Mutating a minibinder against an Anayavirus tail assembly chaperone

The target was a tail assembly chaperone from Anayavirus, or possibly one domain of it. The site spanned strands, neighbouring loops and a helical face, mixing aromatic and aliphatic side chains with charged ones.

Target sequence: MTCYKSKIVTKTSHFPNGGDWYIEDDAEIVRMVRESFERYAENESLDMLDFRDLGVIPPEEINIDPGVDFDKYAYTWRAFEADFQRTICVED

Starting binder, 82 residues in four helices: MSEAERERKLAKLDRKLEEMRRRGVPPEEMEFQTEMVERAKRIVREENPANLEEARASAEARIDDPAASIFVMMILMFYFKN

Modelled complex:
Amino acid sequence: MTCYKSKIVTKTSHFPNGGDWYIEDDAEIVRMVRESFERYAENESLDMLDFRDLGVIPPEEINIDPGVDFDKYAYTWRAFEADFQRTICVED
Amino acid sequence: MSEAERERKLAKLDRKLEEMRRRGVPPEEMEFQTEMVERAKRIVREENPANLEEARASAEARIDDPAASIFVMMILMFYFKN
């Protein structure tokens, strides 16, 4: 039995945070997002290799619909990404 | 998570709305916030998303207005926190 690793694929996700629903605890946000990526890996039978907190991304750097009234809601975007690959084993 | 646990977490959203009302948030804003919470509750009850990515997919699929979709996602993140 011979095993090899697939090409690495990176997944990036963005999450809004602000207003009356603001989550102040960064560790809680990181935990929730990490768990979400781990669940994705489990569901797709992937290995999660590197999890990165990219920090707060200004709304103008994210392609958000210009009809959204950000001043009213005062929210920010938090970005995360991780690397994924599959271990594939074949019979000799 | 059991249905009882989901309903207890959904009740936290209602407590947040009550806090906003007591703080004097204007009625028009409370109507909007209440509608957004009801949309979030419907997603939880009907689709039971297991994580943030499933919740985002549900919000985007069910809500045409991008601003409302984003707002509901913020509420769902609050729902998922401990």

All structures and binding effects were computed, and none was measured. Each round was compared with the baseline, the best design so far, and mutations were carried forward only where stated.

1. The binder received phenylalanine in place of Ile75, which rested against target Trp21 from helix 4, and glycine in place of terminal Asn82, which made a backbone hydrogen bond with target Glu28. Predicted affinity was far lower, and no reliable pose emerged. The ring may have crowded Trp21, but the two mutations were not tested separately.

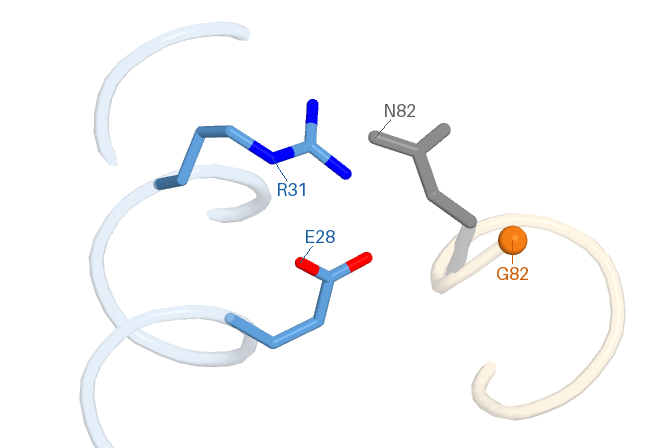
Glycine in place of Asn82, overlaid on the baseline pose near target Glu28 and Arg31, with the old side chain gray, the new orange and target residues blue. Dashes in these pictures mark polar contacts in a single prediction; a bond that most other predictions lack is treated as absent in the text.

2. Phenylalanine in place of binder Asn82 again changed the residue bonded to target Glu28. This variant scored below the baseline. Phe82 found no lasting contact, suggesting that an aromatic ring had little to gain beside this charged patch.

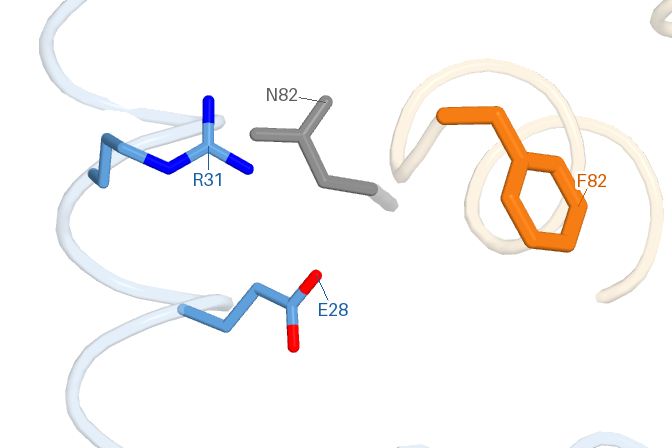
Phenylalanine in place of Asn82, with target Glu28 and Arg31.

3. Valine went in place of binder Pro66, which only grazed target Asp65 from the start of helix 4. The modelled interface deteriorated sharply, leaving the binder's position uncertain. So faint a contact could not explain this; proline may instead have helped define where the helix began.

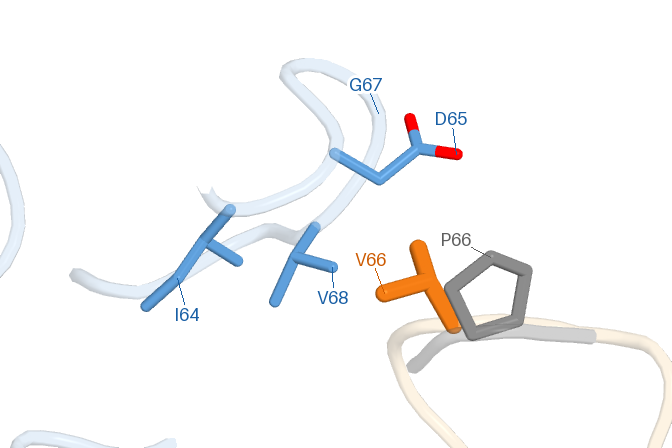
Valine in place of Pro66, overlaid on the baseline pose near target Ile64, Asp65 and Val68.

4. In helix 2, phenylalanine was put in place of Val37, another binder residue touching target Trp21. The design scored far below the baseline and could not be placed with confidence. The space beside the tryptophan was probably too tight for a second ring.

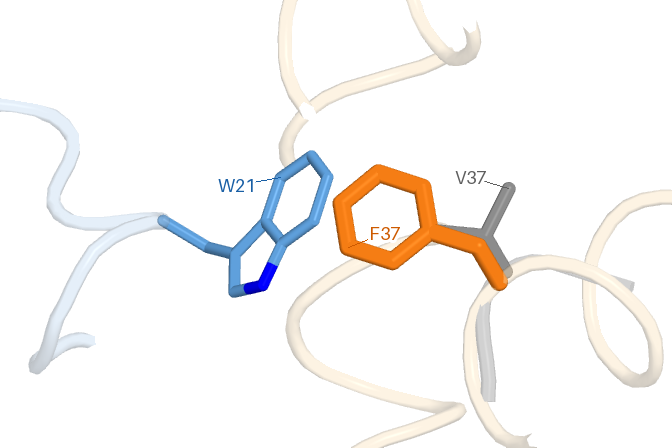
Phenylalanine in place of Val37, overlaid on the baseline pose beside target Trp21.

5. This round put leucine in place of both Glu29 and Glu54 of the binder. The first lay near the like charge of target Asp20, and the second brushed target Asn43. Predicted affinity was much lower, with no dependable pose. Any relief of repulsion was perhaps outweighed by exposing two hydrophobic side chains to water.

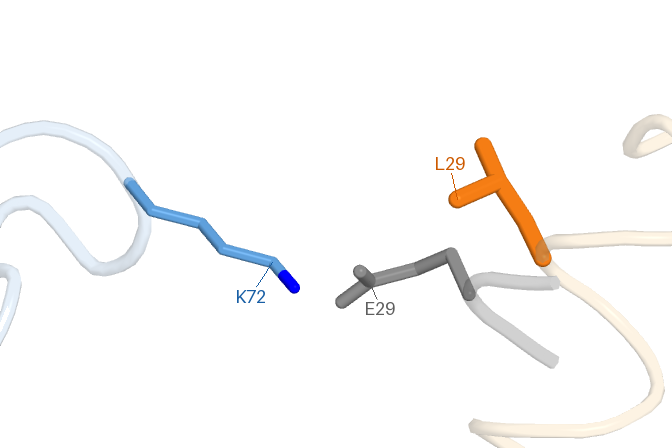
Leucine in place of Glu29, overlaid on the baseline pose near target Lys72.

6. Lysine in place of binder Glu29, near target Asp20, was combined with leucine in place of Lys81, which lay against target Ile23 and Glu28. The pair scored well below the baseline, by a large margin. Lys29 formed no salt bridge with Asp20 and only skimmed target Lys72, while Leu81 kept its neighbours and added target Met32. Removing a positive charge near Glu28 or adding one near Lys72 could each have been costly.

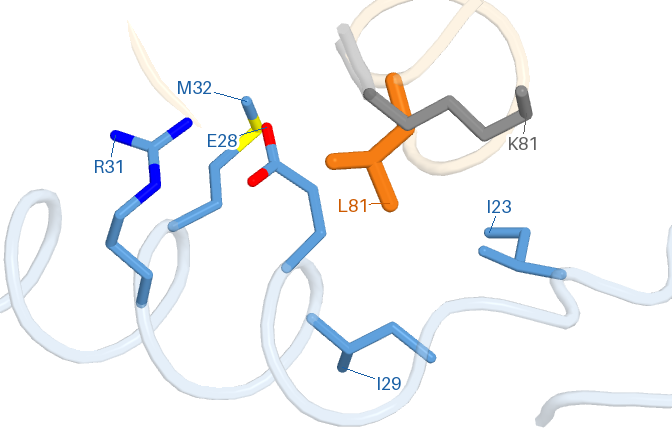
Leucine in place of Lys81, with target Ile23, Glu28 and Met32.

7. Two binder side chains were shortened, with serine in place of Phe32 and alanine in place of Leu52. Phe32 had touched target Tyr73, and Leu52, in helix 3, had nestled among target Phe15, Met32, Val33 and Ser36. The modelled interface deteriorated severely, and no clear pose remained. Lost hydrophobic packing at either site was a plausible cause.

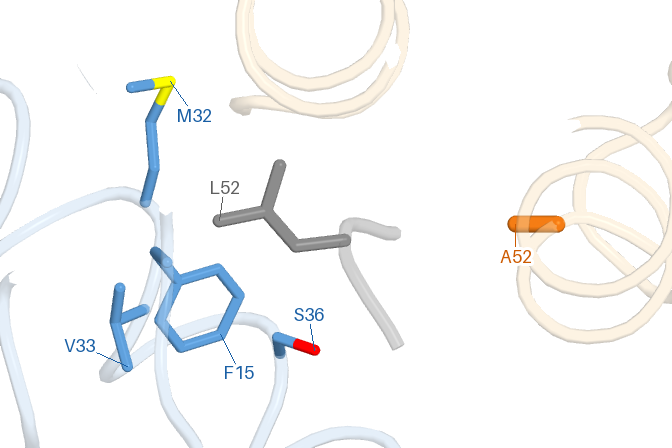
Alanine in place of Leu52, overlaid on the baseline pose among target Phe15, Met32, Val33 and Ser36.

8. Lysine was tried in place of binder Glu53, which formed a salt bridge with target Lys11, a hydrogen bond with Ser13 and a backbone hydrogen bond with Ser36. Predicted affinity was far lower and the placement unreliable. Reversing the charge presumably turned attraction to Lys11 into repulsion.

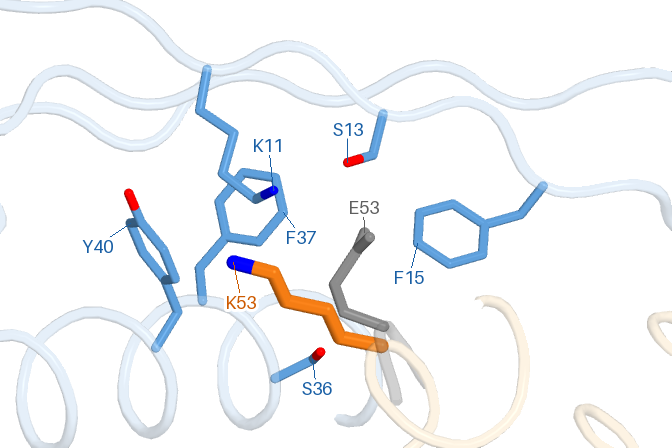
Lysine in place of Glu53, overlaid on the baseline pose near target Lys11, Ser13 and Ser36.

9. Methionine in place of binder Leu52 was the only mutation, at the patch around target Phe15, Met32 and Val33. It scored far below the baseline, without a convincing pose. Hydrophobicity alone seemed insufficient here, as the longer, more flexible chain may not have fitted.

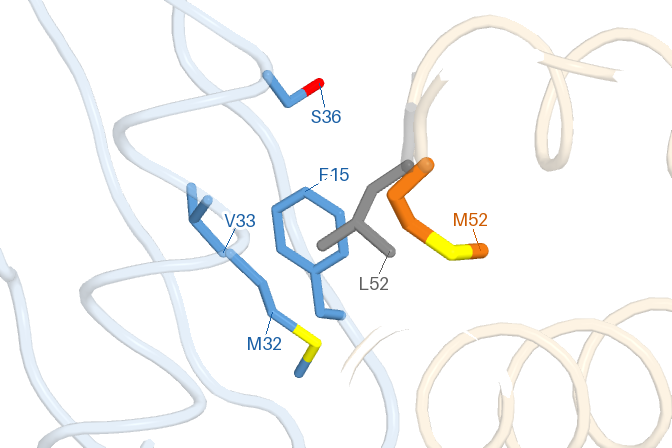
Methionine in place of Leu52, overlaid on the baseline pose among target Phe15, Met32, Val33 and Ser36.

10. The binder took lysine in place of Arg23, the helix 1 salt-bridge partner of target Asp20, and leucine in place of Met74, which lay across target Pro16, Asn17, Gly18, Trp21 and Tyr75. The modelled interface deteriorated greatly, and the pose became uncertain. Lysine may have paired less well with the aspartate, or branched leucine may have failed to follow a surface that suited slender methionine.

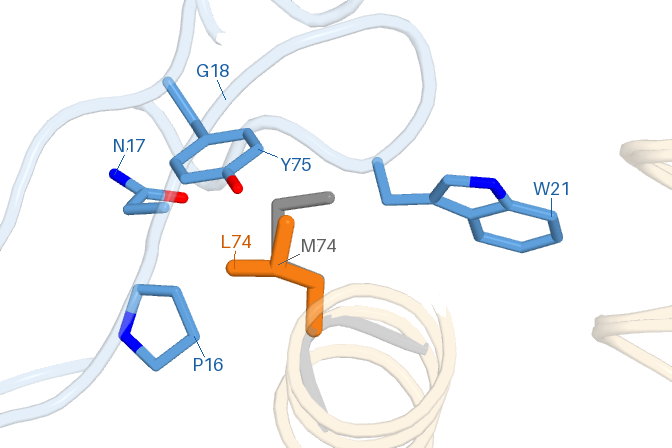
Leucine in place of Met74, overlaid on the baseline pose near target Pro16, Asn17, Gly18, Trp21 and Tyr75.

11. Leucine went in place of binder Ile70, which met target Pro16, Ile64 and Trp77 from helix 4. Predicted affinity was lower. Leu70 kept Ile64 and Trp77 but lost Pro16, and binder Lys16 stopped packing against target Asp20. Since the two side chains are isomers, the position of the branch probably mattered.

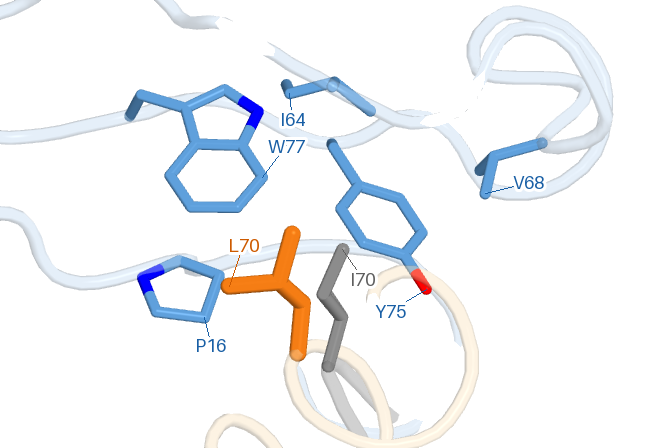
Leucine in place of Ile70, with target Pro16, Ile64 and Trp77.

12. Glutamate in place of binder Gln33 came with tryptophan in place of Phe78. Both old residues touched target Trp21, the first by a hydrogen bond and the second by packing. The modelled interface improved, and both mutations entered the baseline. Glu33 kept the hydrogen bond despite lying near the like charge of target Asp20, and Trp78 still packed against Trp21, although binder Glu53 lost its backbone bond to target Ser36. A charged acceptor or a broader ring could have held Trp21 better, but neither was tested alone.

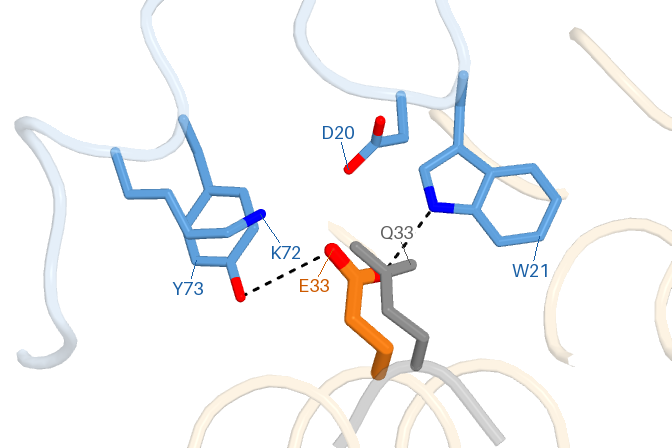
Glutamate in place of Gln33, with target Asp20, Trp21, Lys72 and Tyr73.

13. Leucine was placed in the loop before helix 3, in place of binder Asn51, which then touched target Ser36 and Arg39. The variant scored far below the new baseline and had no trustworthy pose. Asparagine likely suited these polar neighbours, and may also have capped the helix.

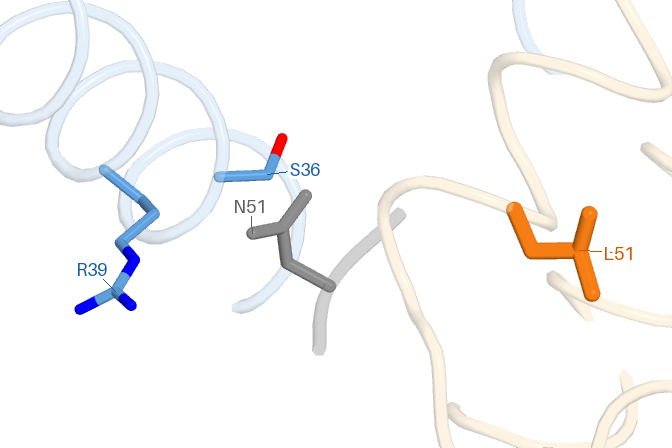
Leucine in place of Asn51, overlaid on the baseline pose near target Ser36 and Arg39.

14. Valine in place of binder Leu52 shortened the side chain facing target Phe15, Met32 and Val33. Predicted affinity was higher, and the mutation was carried forward. Val52 retained all three contacts, while binder Arg56 gained target Phe15 and binder Met77 lost target Pro16. A compact branched residue may have let helix 3 settle closer, consistent with the poor showing of longer methionine; the alanine of round 7 was perhaps too small, though it had a companion mutation.

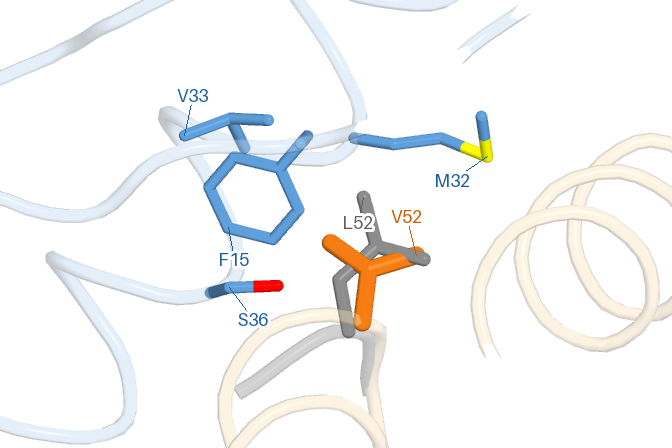
Valine in place of Leu52, with target Phe15, Met32, Val33 and Ser36.

15. Early in helix 4, leucine went in place of binder Ala67, which rested on target Pro66. The design scored about level with the baseline and was not kept. Leu67 reached target Val68 and Tyr73 instead, but binder Lys16 and Phe71 lost packing against target Asp20 and Trp21, respectively. Gains and losses apparently cancelled.

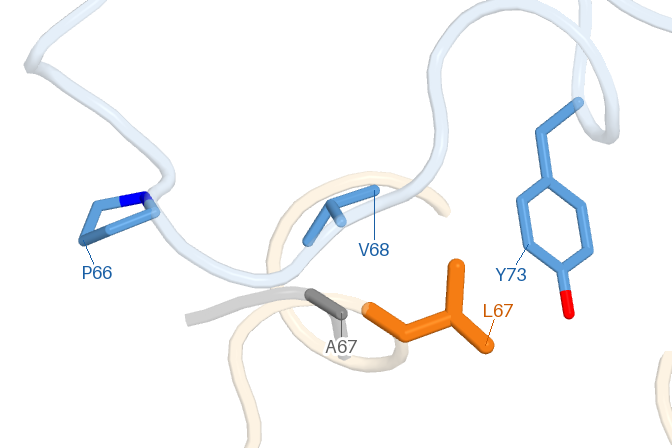
Leucine in place of Ala67, with target Pro66, Val68 and Tyr73.

16. This round paired lysine in place of binder Met20, which lay against target Asp20, with tyrosine in place of Ile75, beside target Trp21. Predicted affinity was much lower, and no pose could be relied on. As in round 1, a ring at position 75 may have been too bulky, though a second mutation again clouded the cause.

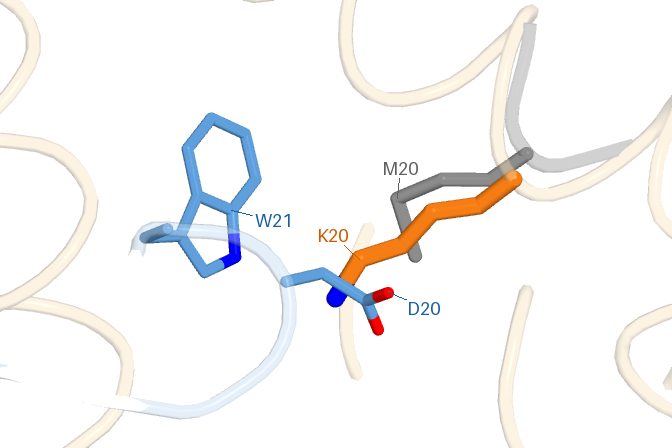
Lysine in place of Met20, overlaid on the baseline pose near target Asp20 and Trp21.

17. Glutamine in place of binder Glu29 was combined with phenylalanine in place of Asp65, a binder loop residue. Neither old residue had a consistent target contact in this baseline. The modelled interface deteriorated, and the binder adopted a different pose. Gln29 grazed target Gly19, while Phe65 lay against target Lys11, Phe37 and Tyr40. The exposed ring may have drawn the binder toward another aromatic patch.

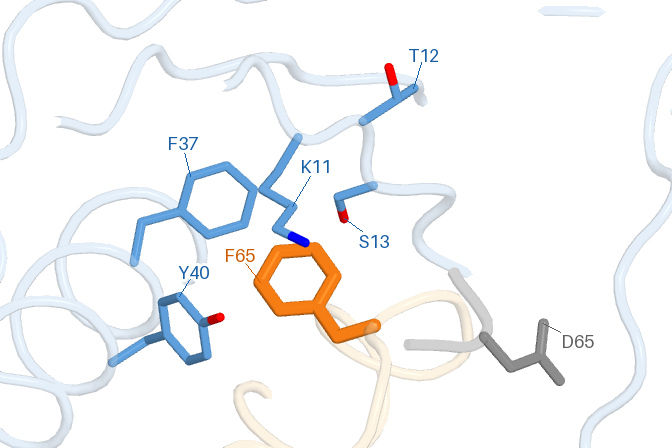
Phenylalanine in place of Asp65, with the old binder overlaid on the new pose near target Lys11, Phe37 and Tyr40.

The best design was that of round 14, with glutamate in place of Gln33, valine in place of Leu52 and tryptophan in place of Phe78. It scored far above the starting binder, and its interface was predicted with confidence.

Final sequence: MSEAERERKLAKLDRKLEEMRRRGVPPEEMEFETEMVERAKRIVREENPANVEEARASAEARIDDPAASIFVMMILMWYFKN

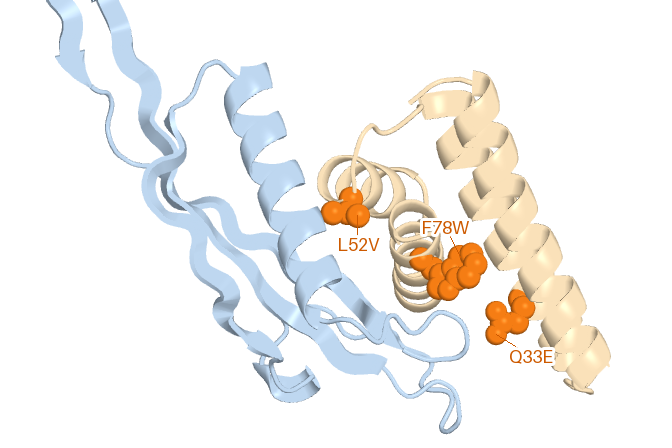
The whole final complex, with the target pale blue, the binder pale orange and the side chains that differ from the start as orange spheres.

Overall, the predictions favored close hydrophobic packing flanked by matched polar contacts. Target Trp21 was best served by a collar of binder Leu13, Val37, Phe71, Ile75 and Trp78, with Glu33 accepting a hydrogen bond. Target Phe15, Met32 and Val33 favored compact valine at binder position 52, and the surface around target Pro16 suited isoleucine at 70, with methionine alongside at 74. At the edges, the preferred design held an acid at 53 for target Lys11, arginine at 23 for Asp20, lysine at 81 near Glu28 and polar asparagine at 51.

The predictions argued against a ring at binder position 37, methionine at 52, leucine at 70, a positive charge at 53, valine at 66, and hydrophobic replacements at 51 and 82. Rings at 75 and the loss of Glu29 also looked unfavorable, but were only tried alongside other mutations.